Q: The target is a beta/gamma crystallin 'Greek key' domain-containing protein from Nostocales, possibly just one domain of it: MKKLHKLLMTTTVIFSILGWNIHTTQAQNSPKLIAAYNSTKNDSDVGIKQDCISFFYDSGDFLEKCSSFINSGYTRPRTRITNIEGIWKRTGDLIYVRVRSSAGLSGERKYQIIPEGLLNLDTGTRLTKQ

The starting design is a 77-residue minibinder: MSKKKEKEAKEAKAKVLRILKKIMKKKKGNPKEIIKELMKEMKKTKNEDMRDNLEIVILVLFSFGFPVKVVDVDDDD

In silico complex, binder last:
């Protein structure tokens, strides 16, 4: 039974429900959180400190919430919350994520699963298991 | 008016993404330099919608790392 292992951005089609429990007992559209990871990034050269939590759901959904403190020298220092959404897929030790922001940006990430959490192979950032 | 605010916000977002694309052509592959150029753009404008969108883009770029693509500006599909 693999229906909860699928990586999907959109709501999953639940194959067995169509013929089995068409009326009620669908394991509905409530994605279950599989794992959450923390990361911190601080770059004094650009004046940004960012703390993020990355959430991985059994539906294949990915969500990342970041709290950032920005002190650029050009504007008043302040804290801002940003959200990033996406989909993830696991292949062996590797997790691939396609991310998108409502700000109009998209990107891709590759993580390696390690005992302590995740290693971002594109940036070298370590994510620690919550 | 709600329609006027939506139009102004959409225009500011689109303008910021066009600025980002221009910067990315010049500074390819250097995320810190791209962020620094966007911060200079924040200093140049007094439009709060522009500043807000620039800051969001800066923070999203900072969190993504590279590579990134800009969507919803040049129809890159």
């Amino acid at each position: 039974m693999k229906k909860l292992h699928k990586l999907l951005m959109t709501t999953t089609v639940i194959f067995s429900i169509l013929g089995w429990n068409i009326h009620t007992t669908q394991a509905q559209n409530s994605p279950k959180l599989i794992a959450a990871y923390n990361s911190t990034k601080n770059d004094s050269d650009v004046g940004i400190k960012q703390d993020c939590i990355s959430f991985f759901y059994d539906s294949g959904d990915f969500l990342e919430k970041c709290s950032s403190f920005i002190n650029s020298g050009y504007t008043r220092p302040r804290t801002r919350i940003t959200n990033i959404e996406g989909i993830w897929k696991r292949t062996g030790d590797l997790i691939y994520v396609r991310v998108r922001s409502s700000a109009g940006l998209s990107g891709e990430r590759k993580y390696q699963i390690i005992p302590e959490g995740l290693l971002n192979l594109d940036t070298g950032t370590r994510l620690t298991k919550q | 008016m709600s329609k006027k605010k939506e139009k102004e916000a959409k225009e500011a977002k689109a303008k910021v993404l066009r600025i980002l694309k221009k910067i990315m052509k010049k500074k390819k592959g250097n995320p810190k330099e791209i962020i620094k150029e966007l911060m200079k753009e924040m200093k140049k404008t007094k439009n709060e919608d522009m500043r807000d969108n620039l800051e969001i883009v800066i923070l999203v770029l900072f969190s993504f790392g590279f590579p990134v693509k800009v969507v919803d500006v040049d129809d890159d599909d």

Where do they meet?

A: Mostly along the target's strands. The binder's second helix lies near target Val46 and Tyr74, its third crosses Ile48, Ile70, Arg80 and Leu105, and the following loop pairs with the backbone of target Gly104 and Ser106. All structures and outcomes here come from computed predictions, not from measurements.

Q: What happens when the binder takes p.Met39Asn and p.Leu59Lys?

A: This variant scores below the start, which remains the working design. Binder Met39 rests against target Val46, Ile48, Ile70, Ser72 and Tyr74, whereas the shorter asparagine only grazes Val46 and Ser72. Lysine at 59 gives up leucine's contact with target Ile48 and puts a positive charge near Arg80. Lost packing and repulsion could both contribute.

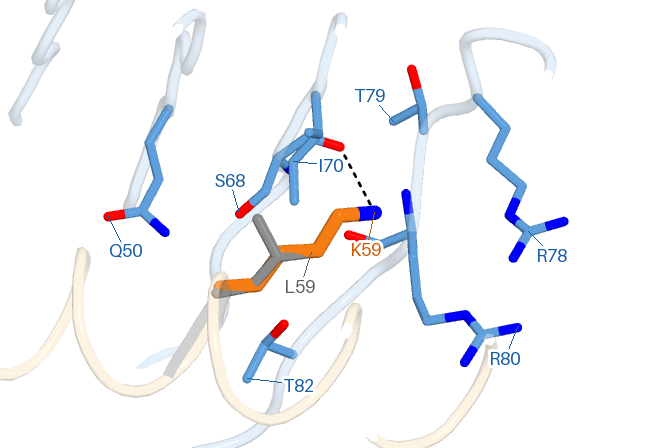
The p.Leu59Lys change, with the old side chain in gray, the new in orange, and target residues including Ser68, Ile70 and Arg80 in blue. Dashes in these pictures mark polar contacts in a single prediction; the description keeps to bonds found in a majority of the models.

Q: How about p.Lys36Arg with p.Val57Thr?

A: The prediction is essentially unchanged, and neither is kept. Binder Lys36 forms a salt bridge to target Asp45 and touches Val46, while arginine hardly reaches either, which suggests that the bridge is dispensable. Binder position 57 stays at the fringe of target Leu105.

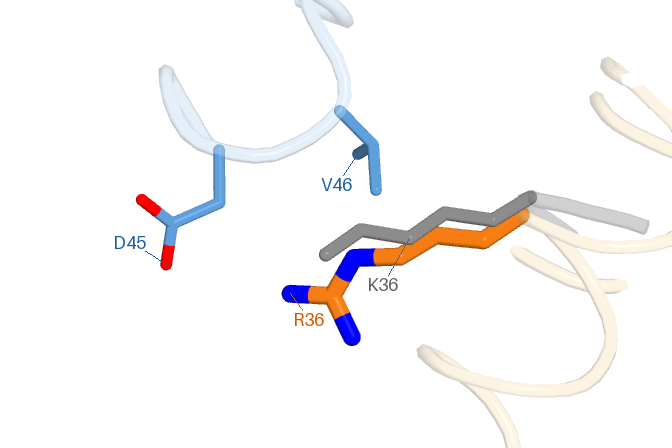
The p.Lys36Arg change beside target Asp45 and Val46.

Q: And p.Pro67Arg with p.Val71Leu, in the binder's loop?

A: They score level with the working design and are set aside. Where proline makes only glancing contact, arginine adds a backbone hydrogen bond to target Glu108 and salt bridges to Glu108 and Asp122. Leucine keeps valine's backbone bond to target Gly104 and extends to Leu105 and Ser106. The contacts don't explain why these additions bring no gain.

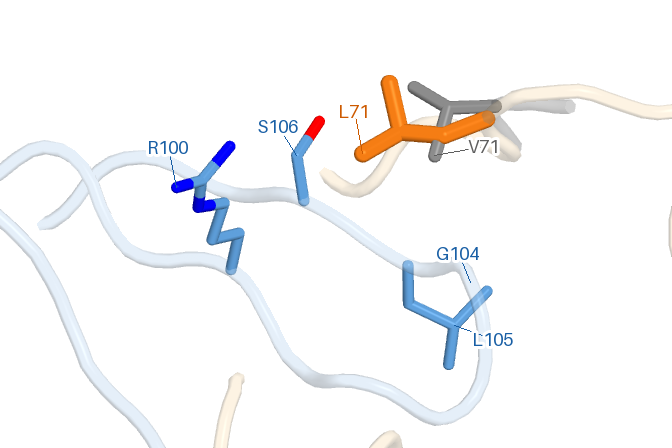
The p.Val71Leu change near target Gly104, Leu105 and Ser106.

Q: What do p.Lys13Pro and p.Val57Leu do?

A: Predicted affinity holds steady, so the working design stands. In the binder's first helix, proline loses lysine's hydrogen bond to the backbone of target Ser102 and its contact with Ala103. Leucine at 57 meets target Leu105 more fully than valine does. Either both effects are minor or they cancel.

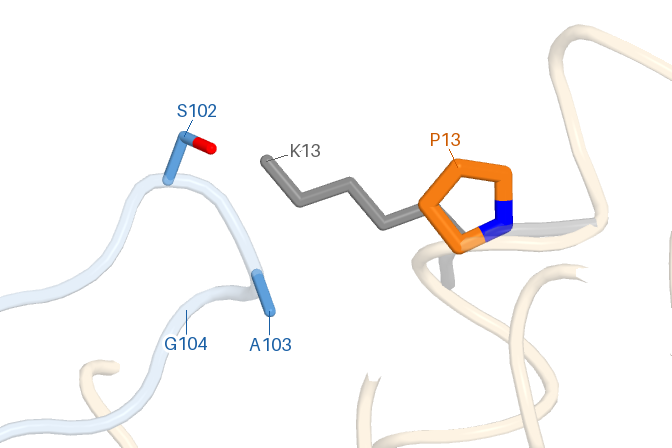
The p.Lys13Pro change opposite target Ser102, Ala103 and Gly104.

Q: What about the neighboring pair p.Leu59Val and p.Val60Leu?

A: The calculation has no clear preference, and the pair is dropped. Valine at 59 stays against target Ser68 and Ile70 and picks up Thr82, but loses Ile48, Arg80 and a backbone bond to Gln50. The larger leucine at 60 adds target Thr82 and Ile84 to Ser101 and Leu105. This stretch seems to tolerate a redistribution of nonpolar bulk.

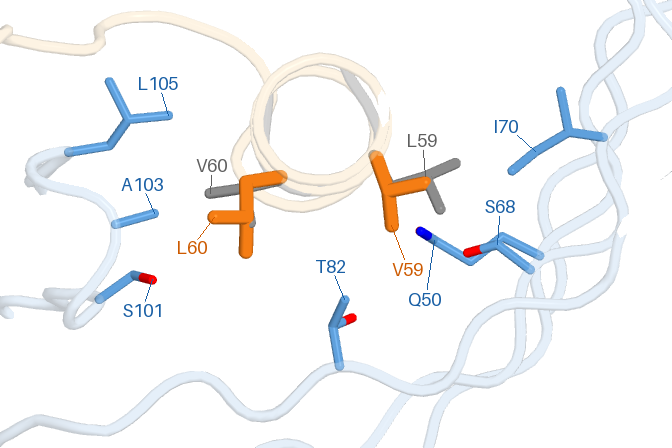
The p.Leu59Val and p.Val60Leu changes over target Ser68, Ile70, Thr82 and Leu105.

Q: How does p.Leu61Lys fare alongside p.Val71Ala?

A: It is roughly a tie, with nothing carried forward. Lysine gives up most of leucine's contact with target Leu105, although binder Val57 now leans on that residue and may compensate. Alanine at 71 preserves the hydrogen bond to target Gly104, which runs between backbones and so needs no particular side chain.

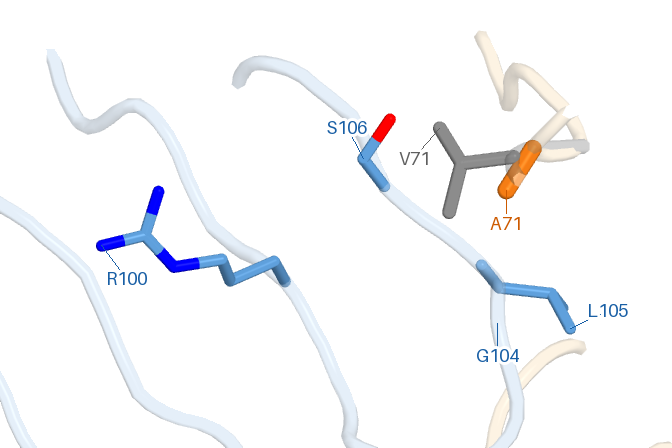
The p.Val71Ala change next to target Gly104, Leu105 and Ser106.

Q: What follows from p.Leu17Trp and p.Glu55Asn?

A: Predicted affinity falls sharply, and both are discarded. Binder Glu55 forms salt bridges with target Arg78 and Arg80; neutral asparagine touches Ile70 and Arg80 but makes neither bridge. Tryptophan turns leucine's faint contact with target Ala103 and Gly104 into a closer one, while binder Lys36 and Ile56 lose their contacts. The missing negative charge is a plausible cause, though the bulky tryptophan may share the blame.

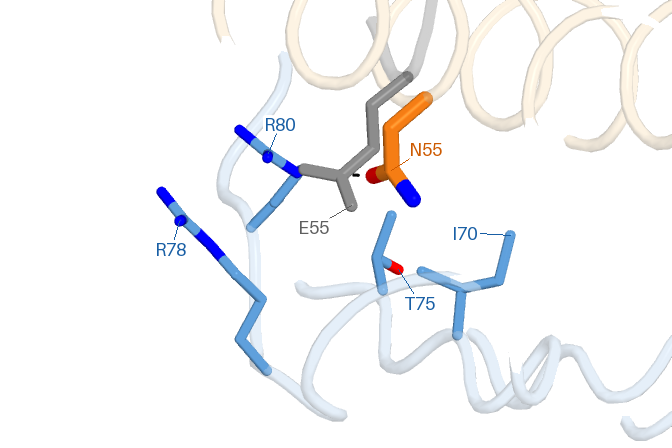
The p.Glu55Asn change among target Ile70, Thr75, Arg78 and Arg80.

Q: And from p.Met39Gln with p.Phe64Ile?

A: This variant is favored by the calculation and becomes the working design. Glutamine trades methionine's broad packing for a hydrogen bond to the backbone of target Val46, while still touching Tyr74. Isoleucine keeps phenylalanine's place on target Ile84, Val99, Leu105 and Ser106, without Arg100 and Gly107. Binder Ser63 also gains a hydrogen bond to target Glu64. Glutamine's extra length may allow the bond that asparagine misses, but neither change can be credited alone.

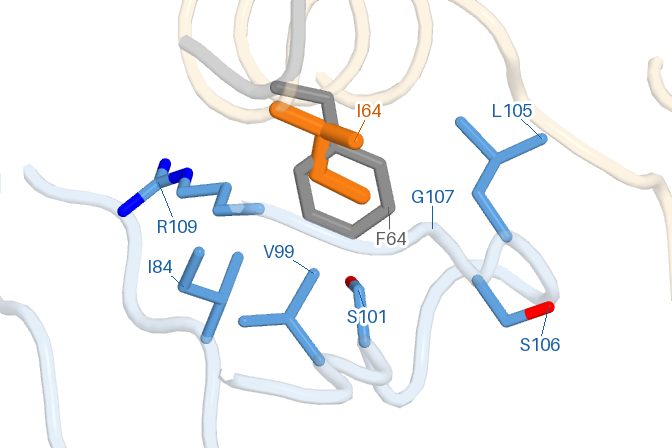
The p.Phe64Ile change against target Ile84, Val99, Leu105 and Ser106.

Q: On that background, what do p.Glu55Met and p.Phe62Tyr give?

A: They come out behind in the prediction and are not kept. Methionine lies against target Ile70 and Arg80, as glutamate does, but cannot form the salt bridges to Arg78 and Arg80. Tyrosine reproduces phenylalanine's contacts with target Lys41, Asp43, Ile48 and Gln50. Suspicion again falls on the lost charge, although the added hydroxyl is not cleared.

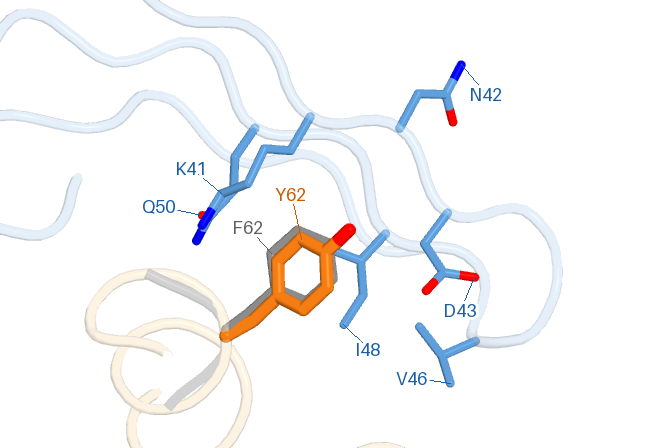
The p.Phe62Tyr change beside target Lys41, Asp43, Ile48 and Gln50.

Q: What about p.Asp52Pro and p.Leu59Arg?

A: The calculation disfavors them, so the working design stays. Proline removes the salt bridge from binder Asp52 to target Arg80 and may strain the helix. Arginine gains a hydrogen bond to target Thr82, but loses leucine's contact with Ile48 and sits close to the positive Arg80. As with lysine, like charges probably make poor neighbors here.

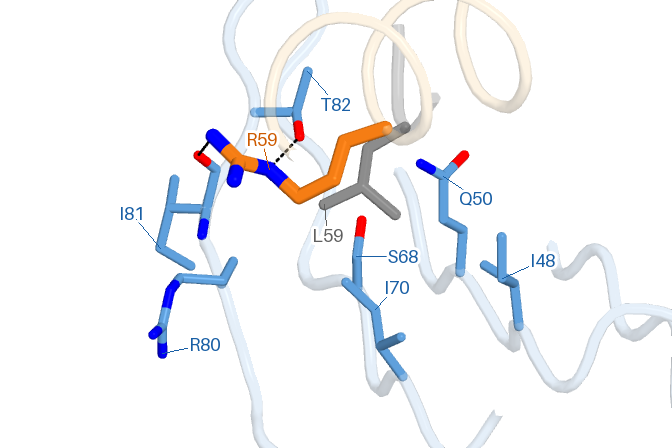
The p.Leu59Arg change near target Ile48, Ile70, Arg80 and Thr82.

Q: How do p.Val60Phe and p.Val70Ile compare?

A: They score about even with the working design and are left out. Phenylalanine reaches beyond valine to target Ile84, Val99, Arg100 and Ser106, and isoleucine firms up a marginal contact with Leu105. However, binder Leu59 loses its bond to target Gln50, and binder Leu61 leaves target Leu105. The gains may be offset by these neighboring losses.

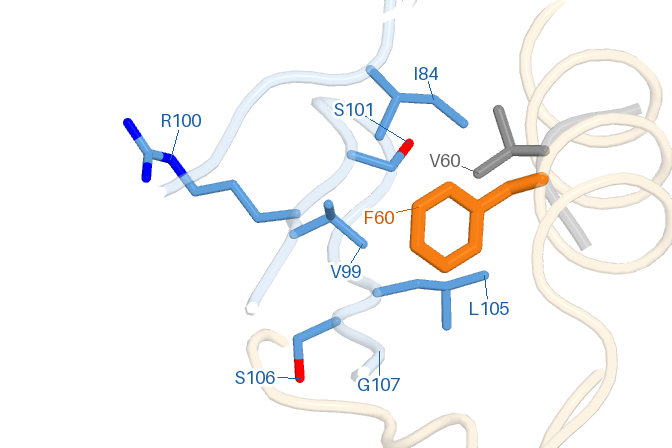
The p.Val60Phe change among target Ile84, Val99, Ser101 and Leu105.

Q: What is the result of p.Ile56Trp with p.Val71Asn?

A: Predicted affinity falls, and neither change stays. Tryptophan extends isoleucine's contact with target Arg80 to Ile81 and Thr82. Asparagine keeps the backbone bond to target Gly104 and swaps packing there for a hydrogen bond to Ser106. Meanwhile binder Glu55, Leu59 and Val60 lose packing against target Arg80, Thr82 and Ser101, respectively, so the large ring may be unsettling the third helix.

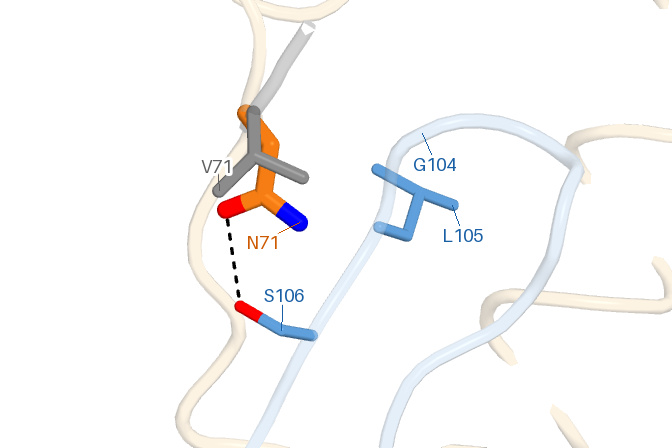
The p.Val71Asn change alongside target Gly104, Leu105 and Ser106.

Q: And p.Leu59Val again, now with p.Ser63Ala?

A: The prediction hardly moves, leaving the working design as it is. Valine retains target Gln50, Ser68 and Ile70 but not Ile48, Arg80 or Thr82. Alanine loses serine's hydrogen bond to target Glu64, while its backbone bonds to Lys41 and Gln50 as well as Arg109. A smaller nonpolar residue again looks acceptable at 59, and the hydroxyl at 63 seems optional.

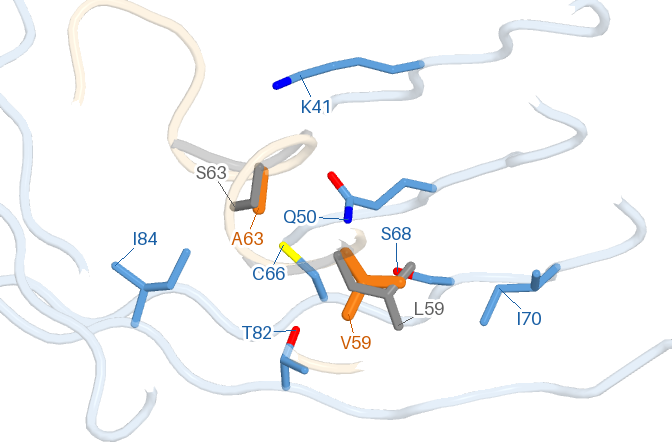
The p.Leu59Val and p.Ser63Ala changes with target Lys41, Gln50, Ser68 and Ile70.

Q: Where do p.Phe62Ile and p.Val70Ala land?

A: They score below the working design and are dropped. Isoleucine keeps the backbone bond to target Lys41 and touches Ile48 and Gln50, but lacks the ring's packing against Lys41 and Asp43. Binder position 70 only skims the target with either side chain. Isoleucine's branching near the backbone may suit this helical position poorly, or alanine may loosen the loop; the contacts don't settle it.

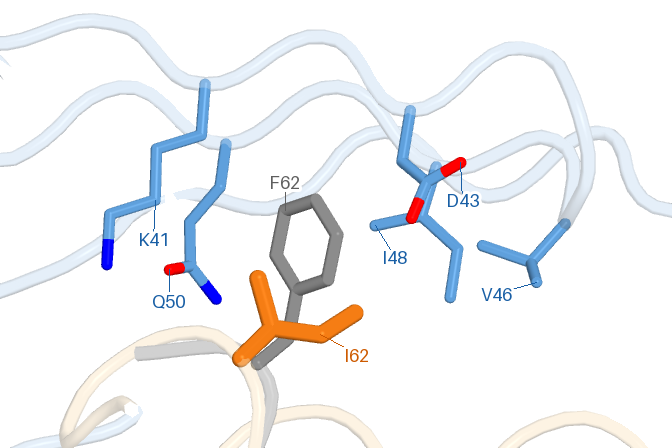
The p.Phe62Ile change facing target Lys41, Asp43, Ile48 and Gln50.

Q: What do p.Lys43Gly and p.Val71Asp do?

A: Predicted affinity rises, and both join the working design. Glycine largely gives up lysine's contact with target Tyr74, but binder Lys40 takes it over, while binder Gln39 reaches target Ser72 and binder Lys32 meets target Val46. Aspartate keeps valine's backbone bond and packing at target Gly104. The second helix may be settling more snugly, though the two changes cannot be separated.

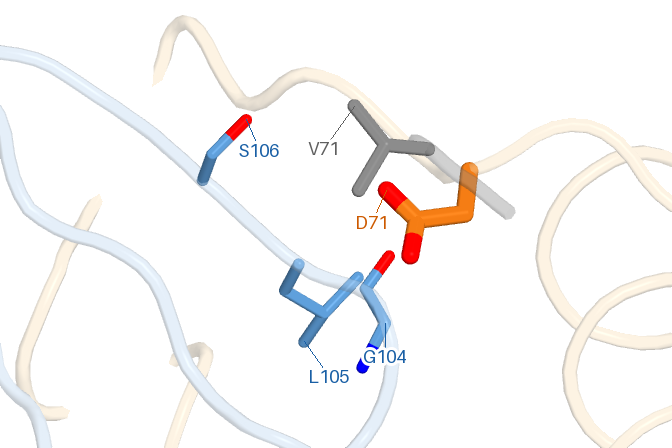
The p.Val71Asp change by target Gly104, Leu105 and Ser106.

Q: And p.Glu41Leu with p.Phe62Leu?

A: This variant comes out neither ahead nor behind, and is not adopted. Binder position 41 has no stable contact before or after. Leucine at 62 keeps only target Ile48, losing Lys41, Asp43, Val46 and Gln50, while binder Arg51 gains a hydrogen bond to the backbone of target Tyr74. Leucine sheds more than isoleucine does, so lost ring contacts alone are unlikely to explain that earlier setback.

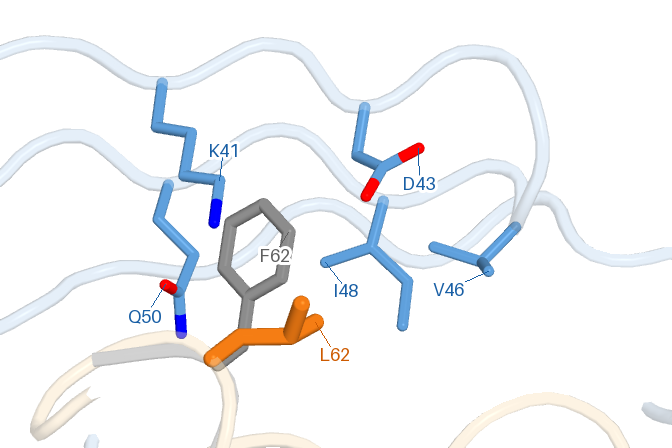
The p.Phe62Leu change near target Lys41, Val46, Ile48 and Gln50.

Q: Which design is best overall?

A: The one carrying p.Met39Gln, p.Lys43Gly, p.Phe64Ile and p.Val71Asp, which scores far above the start and has a confidently predicted interface: MSKKKEKEAKEAKAKVLRILKKIMKKKKGNPKEIIKELQKEMGKTKNEDMRDNLEIVILVLFSIGFPVKVDDVDDDD

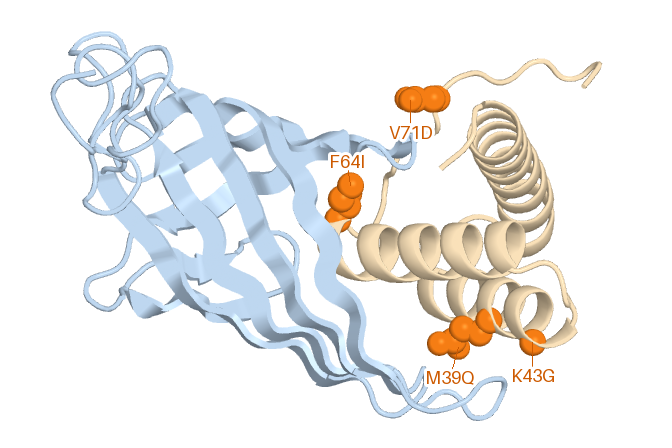
The whole final complex, with the target in pale blue, the binder in pale orange, and side chains that differ from the start as orange spheres.

Q: So what does this target want from a binder?

A: The predictions favor a helix that combines acidic and nonpolar side chains. Binder Glu55 pairs with target Arg78 and Arg80, and binder Asp52 with the latter. Leucine or valine at binder position 59 covers target Ser68 and Ile70, phenylalanine or leucine at 62 meets Ile48, and nonpolar residues at 60 and 64 cover the patch around Ile84, Val99 and Leu105. On one flank, binder Gln39 bonds to the backbone of target Val46. On the other, binder positions 69 and 71 pair through their backbones with target Ser106 and Gly104, and 71 accepts varied side chains.

The favored binder residues are supported only as pairs, Gln39 with Ile64 and Gly43 with Asp71. With the same caution, the predictions argue against removing the acids at 52 and 55, placing a positive charge at 59, or using tryptophan at 56 or isoleucine at 62. They favor matched charges and well-fitted nonpolar packing over simply adding contacts.